# Fitting an antibody to a charged site on a TrmB domain protein

A surface rich in arginine and lysine poses a problem of exchange. Its charges are well solvated by water, and a binder that covers them must offer replacement partners while also fitting the nonpolar groups nearby. The target here, an archaeal transcription regulator TrmB N-terminal domain-containing protein, presents such a surface across helices, loops and strands.

Target sequence: MSNPLGELVKALEKLSFKPSDVRIYSLLLERGGMRVSEIARELDLSARFVRDRLKVLLKRGFVRREIVEKGWVGYIYSAEKPEKVLKEFKSSILGEIERIEKMFTD

The binder is an antibody Fv, made of heavy-chain (HC) and light-chain (LC) variable domains.

Starting design: VH: QVQLVQSGAEVKKPGASVKVSCKGSGYNFTSLSTHWVRQAPGQRLEWIGEIDLMEDEIKYNQKFKGRVTLTVDISASTAYMELSSLRSEDTAVYYCARLGTTDSLDIWGQGTLVTVSS VL: DVVMTQSPLSLPVTPGEPASISCRSSQSLVADDFYTLLNWYLQKPGQSPQLLIYGASNRDSGVPDRFSGSGSGTDFTLKISRVEAEDVGVYYCMQTFQAPFTFGQGTKVEIK

Predicted starting complex, target first:
Amino acid sequence: MSNPLGELVKALEKLSFKPSDVRIYSLLLERGGMRVSEIARELDLSARFVRDRLKVLLKRGFVRREIVEKGWVGYIYSAEKPEKVLKEFKSSILGEIERIEKMFTD
Amino acid sequence: QVQLVQSGAEVKKPGASVKVSCKGSGYNFTSLSTHWVRQAPGQRLEWIGEIDLMEDEIKYNQKFKGRVTLTVDISASTAYMELSSLRSEDTAVYYCARLGTTDSLDIWGQGTLVTVSS
Amino acid sequence: DVVMTQSPLSLPVTPGEPASISCRSSQSLVADDFYTLLNWYLQKPGQSPQLLIYGASNRDSGVPDRFSGSGSGTDFTLKISRVEAEDVGVYYCMQTFQAPFTFGQGTKVEIK
Repeated sequence: MSNPLGELVKALEKLSFKPSDVRIYSLLLERGGMRVSEIARELDLSARFVRDRLKVLLKRGFVRREIVEKGWVGYIYSAEKPEKVLKEFKSSILGEIERIEKMFTD
Repeated sequence: QVQLVQSGAEVKKPGASVKVSCKGSGYNFTSLSTHWVRQAPGQRLEWIGEIDLMEDEIKYNQKFKGRVTLTVDISASTAYMELSSLRSEDTAVYYCARLGTTDSLDIWGQGTLVTVSS
Repeated sequence: DVVMTQSPLSLPVTPGEPASISCRSSQSLVADDFYTLLNWYLQKPGQSPQLLIYGASNRDSGVPDRFSGSGSGTDFTLKISRVEAEDVGVYYCMQTFQAPFTFGQGTKVEIK
């Protein structure tokens, strides 16, 4: 049996998620709210790439963000609860299944 | 030790092509994009383009589009810049650099002088 | 293309005295997450450019604290509180907000 994280990565890739998306979500779940720069440094990814992936995760309901003003203005990103993420993931899977079924309608 | 090491100086005639290599070490070469910048004698720095394996994207400064080709040999952690149809104004030092986690070109190669003369 | 304009282009200085370099962009360099994509470089004679400041105001590792960056959306300043002989070279501002990435003309700092 492959590890649970590895199976999740495969599933997310199939739904147009990148492996880095899982890394970002997992980091946020473990550490709490983080800035783009902190995420980028921790994962050794460019901040440009992290910003782009966070937009995808935000749009799909996997993360949330808050404005912070503490001598600087910026966003702090946090992971949504796993049960909410699972709900969004199941909804995405069902949507993809229905879309694929329509592609094969004679 | 993060570093970028470039191939040696080149002397070319007008109309020829040149291919400069840039070998990265000390970091995950595929996770951060590689950029090319040139500097003609006494002139400002000029961005040529980037190759970004995470985004699967190559971007060129439109000034050079059609004459420049960027490639990567992943197994060798080496980026290449090929410039064709060389002219005398292409005489410059050519640098590779990586875009770091701060969205800045934080590590630069030592530069490769390309001289185009008849 | 984003145009980057530096002033002055030549800056003779006396060691121990402050220096200030201005950079202006033709559009805002602030990203959606409020990060400012403006960087400063020093190119010492015969060397590759080296990063001094990223994100308009953050010193790169190993850069002396006499260097400081500041600025807002389109107007940026690099300050050297007390110029040393080793600070001689050409200073460039650079934007990574959008391709093509662009540099200022450079400011040549030299000892008078």

All structures and outcomes described here are computed predictions, plausible but unverified by experiment. Numbering is sequential along each chain and follows no antibody scheme. Binder residues carry HC or LC; all others belong to the target.

In the starting design, which is the first running best, HC Ser33, HC Glu50 and HC Asp52 surround target Arg48. HC Asp103 and LC Asp33 pair with target Arg51, and LC Asp32 with target Lys55.

## Trial 1: LC Phe34 to Gly

Against the target, LC Phe34 to Gly is predicted to make for an essentially unchanged binder. The phenyl ring lies against target strand residues Val73, Gly74 and Tyr75, whereas glycine only grazes this region. HC Thr101 and HC Asp103 also lose their hydrogen bonds to target Ala47.

New contacts may compensate: LC Ala31 meets target Arg51, and LC Asp33 touches Val36 and forms a backbone hydrogen bond with Tyr75. The substitution is not kept.

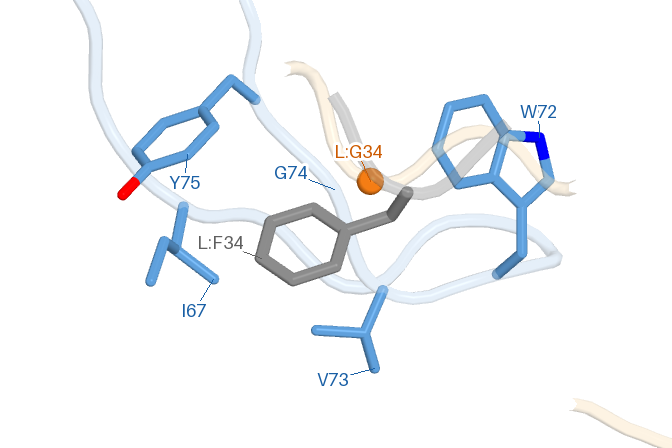
LC Phe34 to Gly beside target Val73, Gly74 and Tyr75, with the old side chain gray, the new residue orange and the target blue. Only one of the repeated predictions is pictured each time, with dashes for its possible hydrogen bonds; only those that persist from model to model count as bonds in the text.

## Trial 2: HC Asp52 to Glu and HC Met54 to Trp

After HC Asp52 to Glu and HC Met54 to Trp, the modelled interface is plausibly less stable. The aspartate forms a salt bridge with target Arg48, and the methionine rests on Phe49. Larger side chains may crowd these partners, but the variant cannot be placed reliably and neither substitution is isolated. Both are discarded.

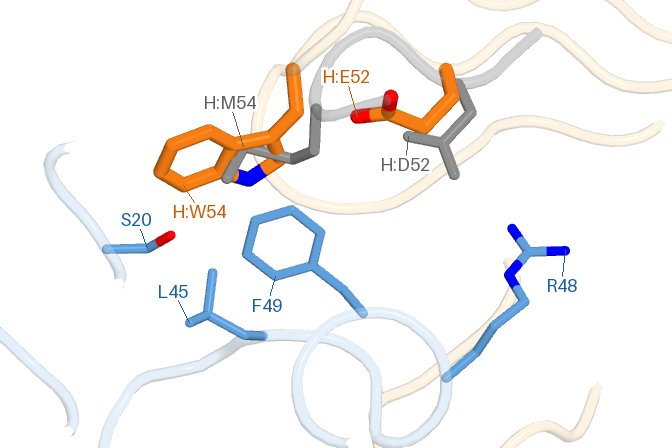
HC Asp52 to Glu and HC Met54 to Trp, overlaid on the earlier pose near target Arg48 and Phe49.

## Trial 3: HC Ser31 to Gly and HC Asp103 to Tyr

With HC Ser31 to Gly and HC Asp103 to Tyr, predicted recognition is far poorer than in the running best. The serine hydrogen-bonds to the backbone of target Asp44. The aspartate bonds to the backbone of Ala47 and Arg48 while pairing with Arg51. The variant gives up both a hydroxyl and a compact carboxylate, has no dependable pose, and is dropped.

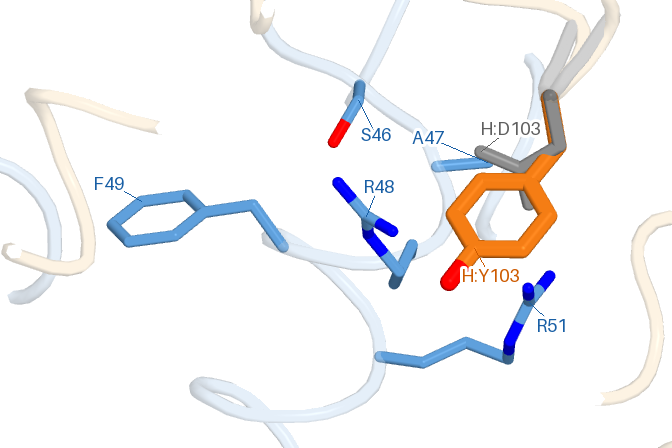
HC Asp103 to Tyr, overlaid on the earlier pose near target Ala47, Arg48 and Arg51.

## Trial 4: LC Phe34 to Tyr

The LC Phe34 to Tyr form is expected to grip the target less tightly. Tyrosine adds only a hydroxyl to the ring that covers target Val73 through Tyr75. That group may lack room or a polar partner, although its placement is uncertain. Phenylalanine stays.

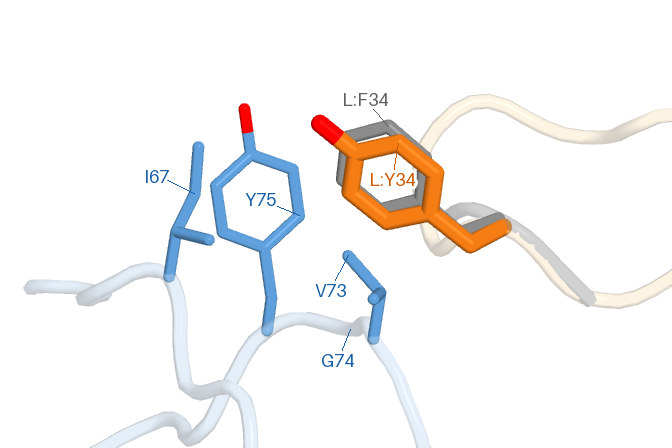
LC Phe34 to Tyr beside target Ile67, Val73, Gly74 and Tyr75.

## Trial 5: LC Asp33 to Phe

LC Asp33 to Phe makes for a much worse predicted binder. Aspartate lies against target Arg51 and balances its charge. No trustworthy arrangement emerges for the variant, but a bulky neutral ring cannot supply that salt bridge. Aspartate is retained.

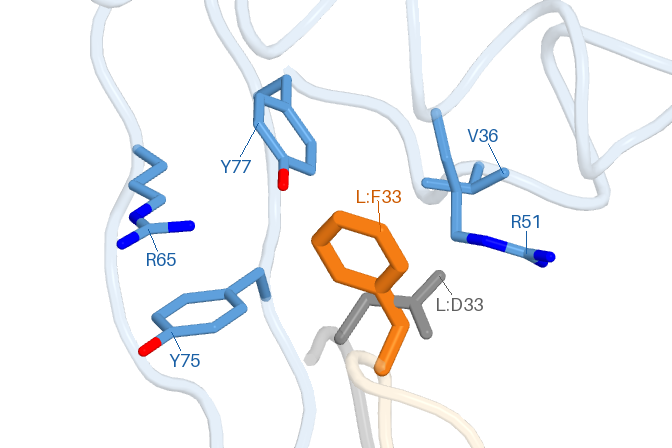
LC Asp33 to Phe near target Val36, Arg51 and Tyr75.

## Trial 6: HC Ser31 to Asn and LC Asp32 to Glu

After HC Ser31 to Asn and LC Asp32 to Glu, the modelled interface is plausibly more stable. Asparagine preserves the hydrogen bond to the target Asp44 backbone and adds packing against Leu45. Glutamate, one methylene longer than aspartate, keeps the salt bridge to Lys55 and also reaches Arg65.

Each substitution extends an existing interaction, so either or both may explain the gain. The pair enters the running best.

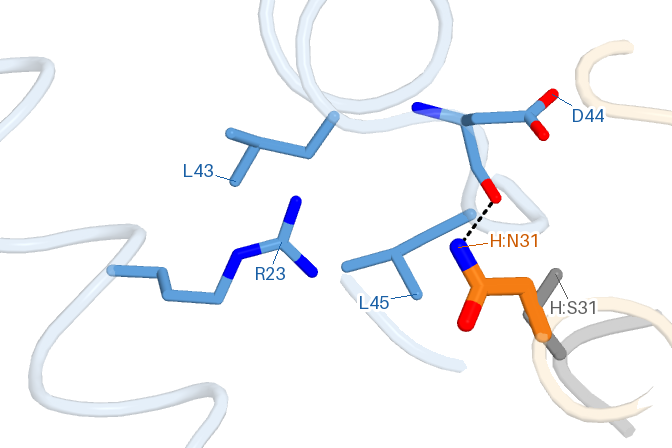
HC Ser31 to Asn beside target Leu43, Asp44 and Leu45.

## Trial 7: HC Asp103 to Gly

In the HC Asp103 to Gly variant, computed recognition falls far below that of the running best. Glycine has no side chain to engage the target Ala47 and Arg48 backbone or the Arg51 charge, and the complex has no convincing pose. This lone substitution suggests that the aspartate is an anchor, though added loop flexibility may also matter. It is not carried forward.

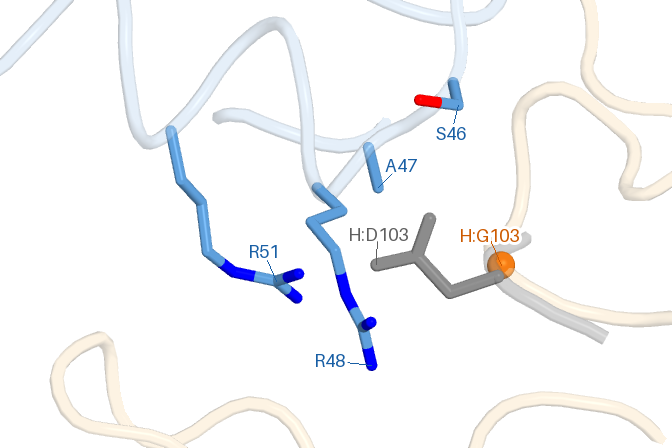
HC Asp103 to Gly near target Ala47, Arg48 and Arg51.

## Trial 8: HC Leu99 to Asp and LC Leu37 to Tyr

The form with HC Leu99 to Asp and LC Leu37 to Tyr is predicted to hold the target less tightly. Both leucines make only marginal contact. The new aspartate pairs with target Arg48, while the tyrosine leans on Arg48 and hydrogen-bonds to Arg51. LC Phe34 and LC Tyr35 gain packing on target Ile67 and Arg51, respectively.

However, HC Ser33, HC Glu50 and HC Asp52 all lose their bonds to target Arg48. The new partners appear to displace a more favorable network, and the pair is set aside.

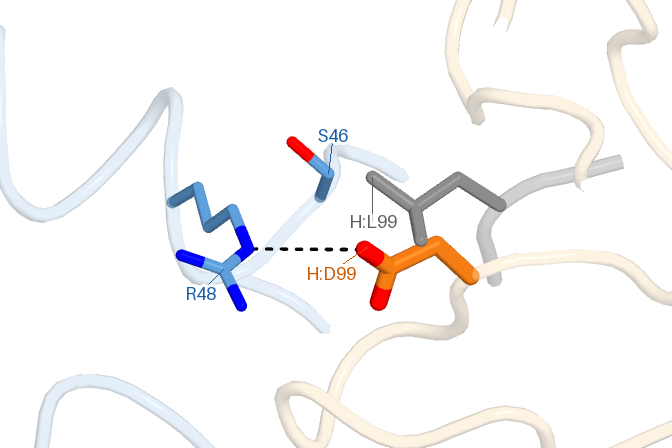
HC Leu99 to Asp beside target Ser46 and Arg48.

## Trial 9: LC Phe101 to Ala

LC Phe101 to Ala leaves predicted binding about the same. The ring only brushes target Arg48, and alanine makes no lasting contact. LC Glu32 also loses its salt bridge to target Lys55, apparently at little cost. The running best stands.

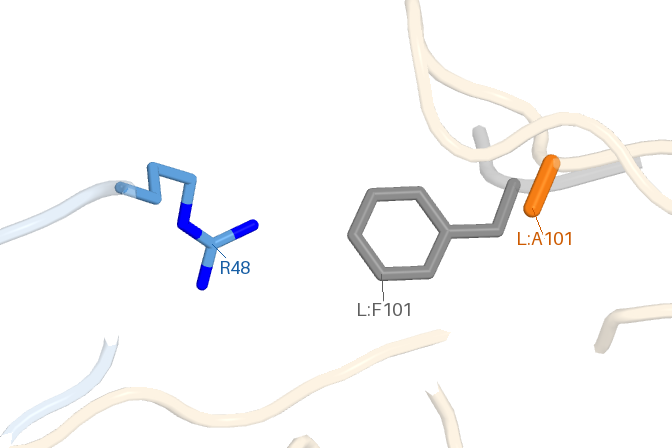
LC Phe101 to Ala near target Arg48.

## Trial 10: LC Phe34 to Ile

The interface after LC Phe34 to Ile is predicted to be far less stable. A branched side chain replaces the flat ring on target Val73 through Tyr75, and the binding geometry becomes uncertain. Since glycine is tolerated in the starting design, an awkward shape is a likelier cause than lost ring contact alone. Isoleucine is rejected.

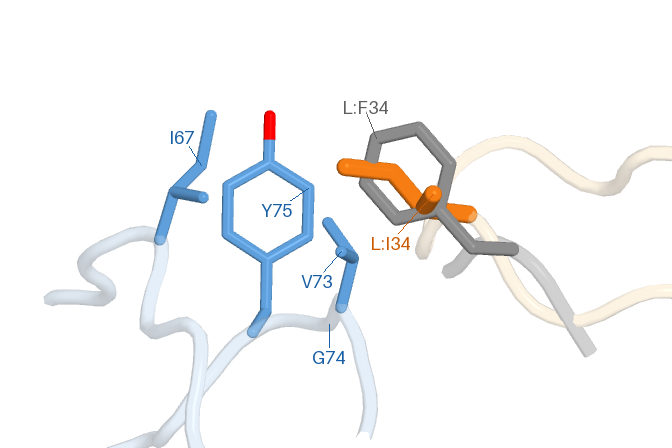
LC Phe34 to Ile beside target Ile67, Val73, Gly74 and Tyr75.

## Trial 11: HC Thr101 to Ala and LC Glu32 to Ala

With HC Thr101 to Ala and LC Glu32 to Ala, modelled recognition is poorer than in the running best. HC Ala101 still touches target Ala40 and Arg41, but loses Asp44, Leu45 and the backbone hydrogen bond with Ala47. LC Ala32 surrenders the salt bridges to target Lys55 and Arg65 and merely skims Tyr75.

HC Asp103 also loses some contact with target Ala47 and Arg48. New contacts from HC Asn28 to target Asp44 and LC Phe34 to Ile67 seem insufficient compensation. Neither substitution can be blamed alone, and neither is kept.

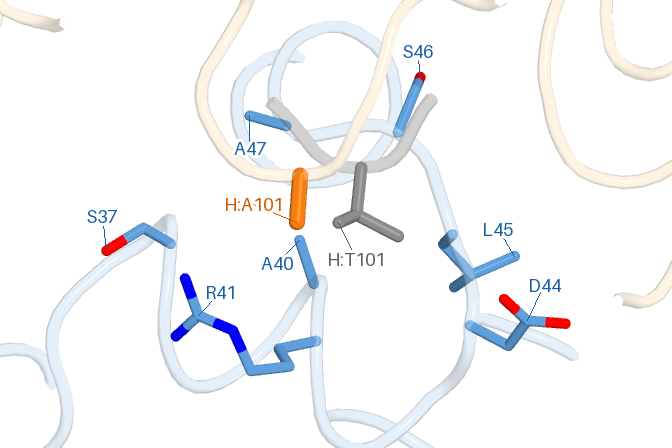
HC Thr101 to Ala among target Ala40, Arg41, Asp44, Leu45 and Ala47.

## Trial 12: LC Ala31 to Val and LC Phe34 to Leu

The form with LC Ala31 to Val and LC Phe34 to Leu is expected to grip far less tightly. The alanine sits at the edge of target Arg51, and the ring covers the Val73 strand. Branched replacements may fit poorly at either position, but without a reliable pose the contacts cannot settle the cause. Both are dropped.

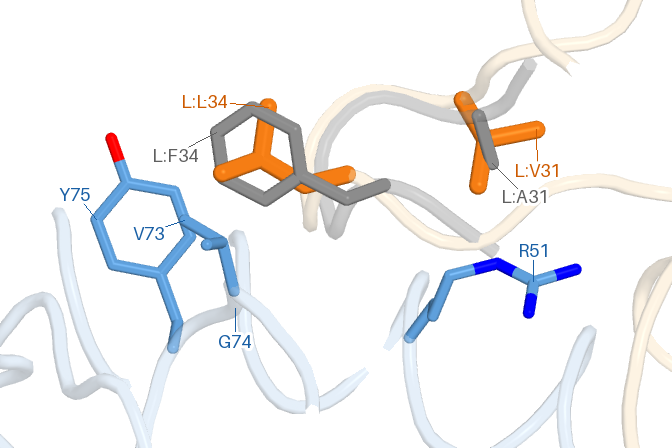
LC Ala31 to Val and LC Phe34 to Leu near target Arg51, Val73, Gly74 and Tyr75.

## Trial 13: HC Glu55 to Ala

Against the target, HC Glu55 to Ala makes for a better predicted binder. Glutamate touches target Phe49 but brings its negative charge close to target Asp52. Alanine keeps the Phe49 contact and presumably relieves the repulsion, a reminder that even a largely basic site has acidic spots. The substitution joins the running best.

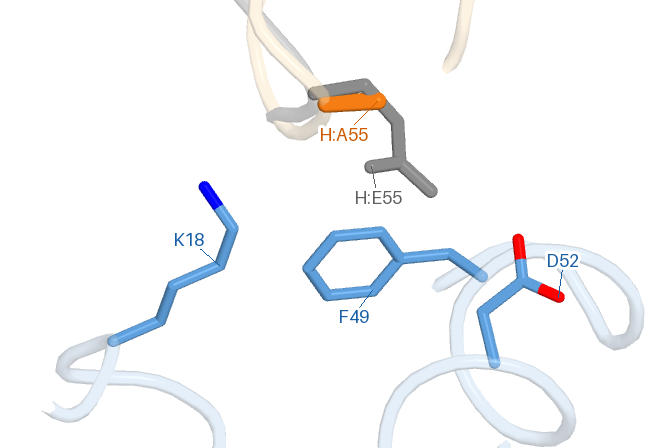
HC Glu55 to Ala near target Lys18, Phe49 and Asp52.

## Trial 14: HC Thr101 to Val

After HC Thr101 to Val, the computed interface is plausibly less stable. Valine swaps a hydroxyl for a methyl. It keeps the backbone bond to target Ala47 and packing on Ala40 and Asp44, but loses Arg41 and Leu45. Threonine's partly polar shape seems to fit here more fully than valine or alanine, and it stays.

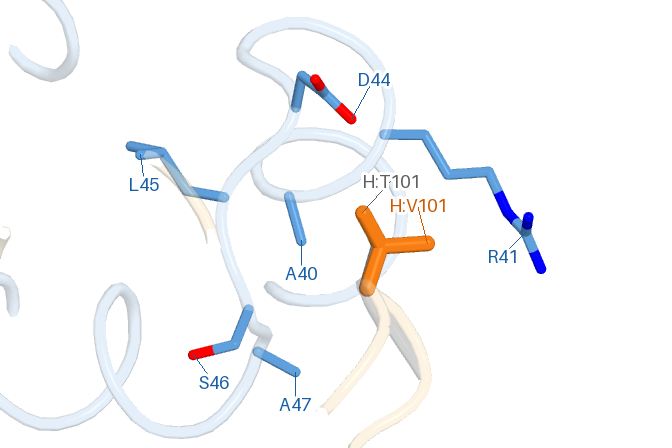
HC Thr101 to Val among target Ala40, Arg41, Asp44, Leu45 and Ala47.

## Trial 15: LC Leu37 to Val

In the LC Leu37 to Val variant, predicted recognition improves over the running best. Both side chains scarcely reach target Arg51, so direct contact does not explain the gain. Elsewhere, HC Asn31 adds a hydrogen bond to the target Leu43 backbone, and LC Asp33 settles against Val36. The smaller residue may let the binder seat differently, and it is carried forward.

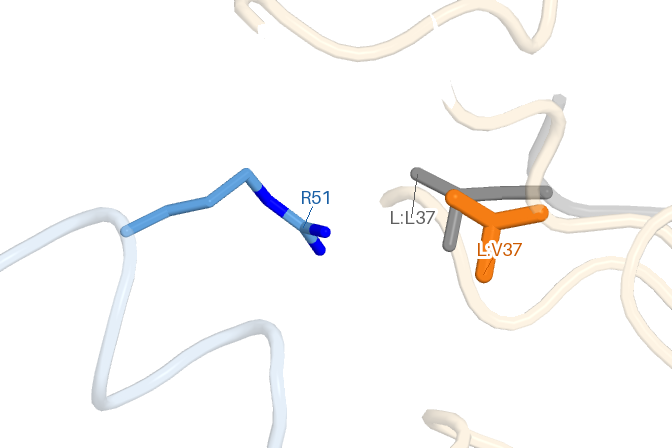
LC Leu37 to Val near target Arg51.

## Trial 16: HC Asp103 to Tyr

The HC Asp103 to Tyr form is predicted to hold the target far less tightly. Its pose is unresolved, but a large neutral phenol is unlikely to reproduce the carboxylate's bonds to target Ala47, Arg48 and Arg51. Here the substitution is separated from its trial 3 partner and is damaging alone. Aspartate remains.

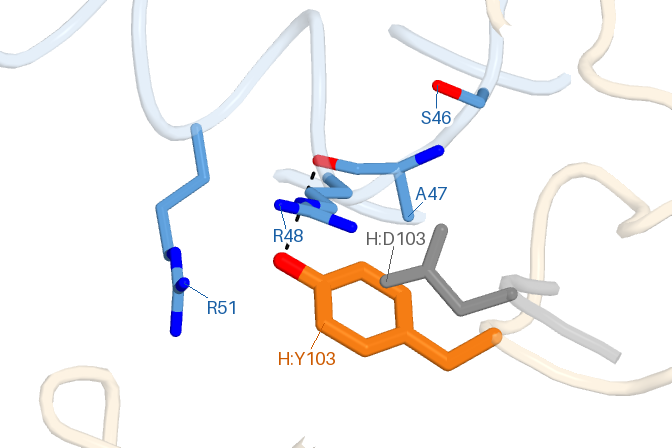
HC Asp103 to Tyr near target Ala47, Arg48 and Arg51.

## Trial 17: HC Gly100 to Ala and LC Asp33 to Arg

Together, HC Gly100 to Ala and LC Asp33 to Arg make for a much worse predicted binder. The glycine lightly touches target Ser46, while the aspartate contacts Val36 and pairs with Arg51. Arginine could turn that attraction into repulsion, and alanine could strain the HC loop. No credible pose distinguishes these possibilities, and both substitutions are discarded.

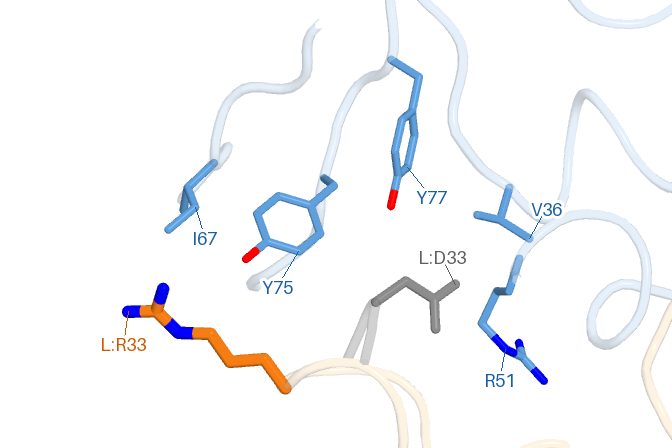
LC Asp33 to Arg, overlaid on the earlier pose near target Val36, Arg51 and Tyr75.

## The design with HC Asn31, HC Ala55, LC Glu32 and LC Val37

The overall best combines HC Ser31 to Asn, HC Glu55 to Ala, LC Asp32 to Glu and LC Leu37 to Val. It is predicted to bind far better than the starting design, with a confidently modelled interface.

Final design: VH: QVQLVQSGAEVKKPGASVKVSCKGSGYNFTNLSTHWVRQAPGQRLEWIGEIDLMADEIKYNQKFKGRVTLTVDISASTAYMELSSLRSEDTAVYYCARLGTTDSLDIWGQGTLVTVSS VL: DVVMTQSPLSLPVTPGEPASISCRSSQSLVAEDFYTVLNWYLQKPGQSPQLLIYGASNRDSGVPDRFSGSGSGTDFTLKISRVEAEDVGVYYCMQTFQAPFTFGQGTKVEIK

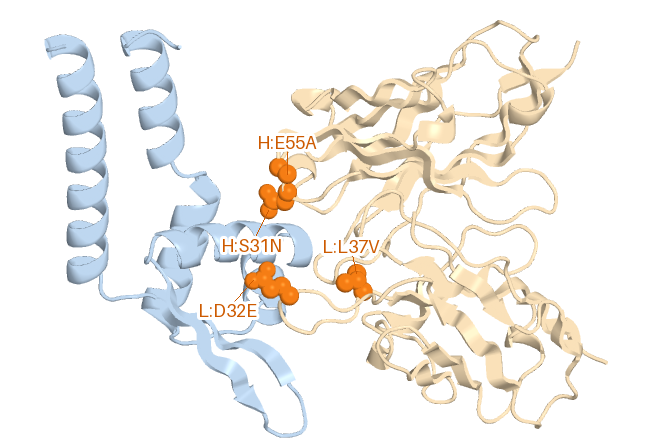
The final complex, with the target pale blue, the binder pale orange and the substituted side chains as orange spheres.

The predictions favor carboxylates placed against particular target charges: HC Asp103 and LC Asp33 at Arg51, HC Glu50 and HC Asp52 at Arg48 with support from HC Ser33, and LC Glu32 at Lys55 and Arg65. Around the target's Asp44 loop, they favor the modest polar side chains of HC Asn31 and HC Thr101. Small nonpolar residues suit HC position 55 and LC position 37, while phenylalanine suits LC position 34, with glycine tolerated in the starting design.

They disfavor replacing the aspartates at target Arg51, placing an acid beside target Asp52, and putting tyrosine or branched side chains at LC position 34. New contacts also appear unhelpful when they cost the established network around target Arg48.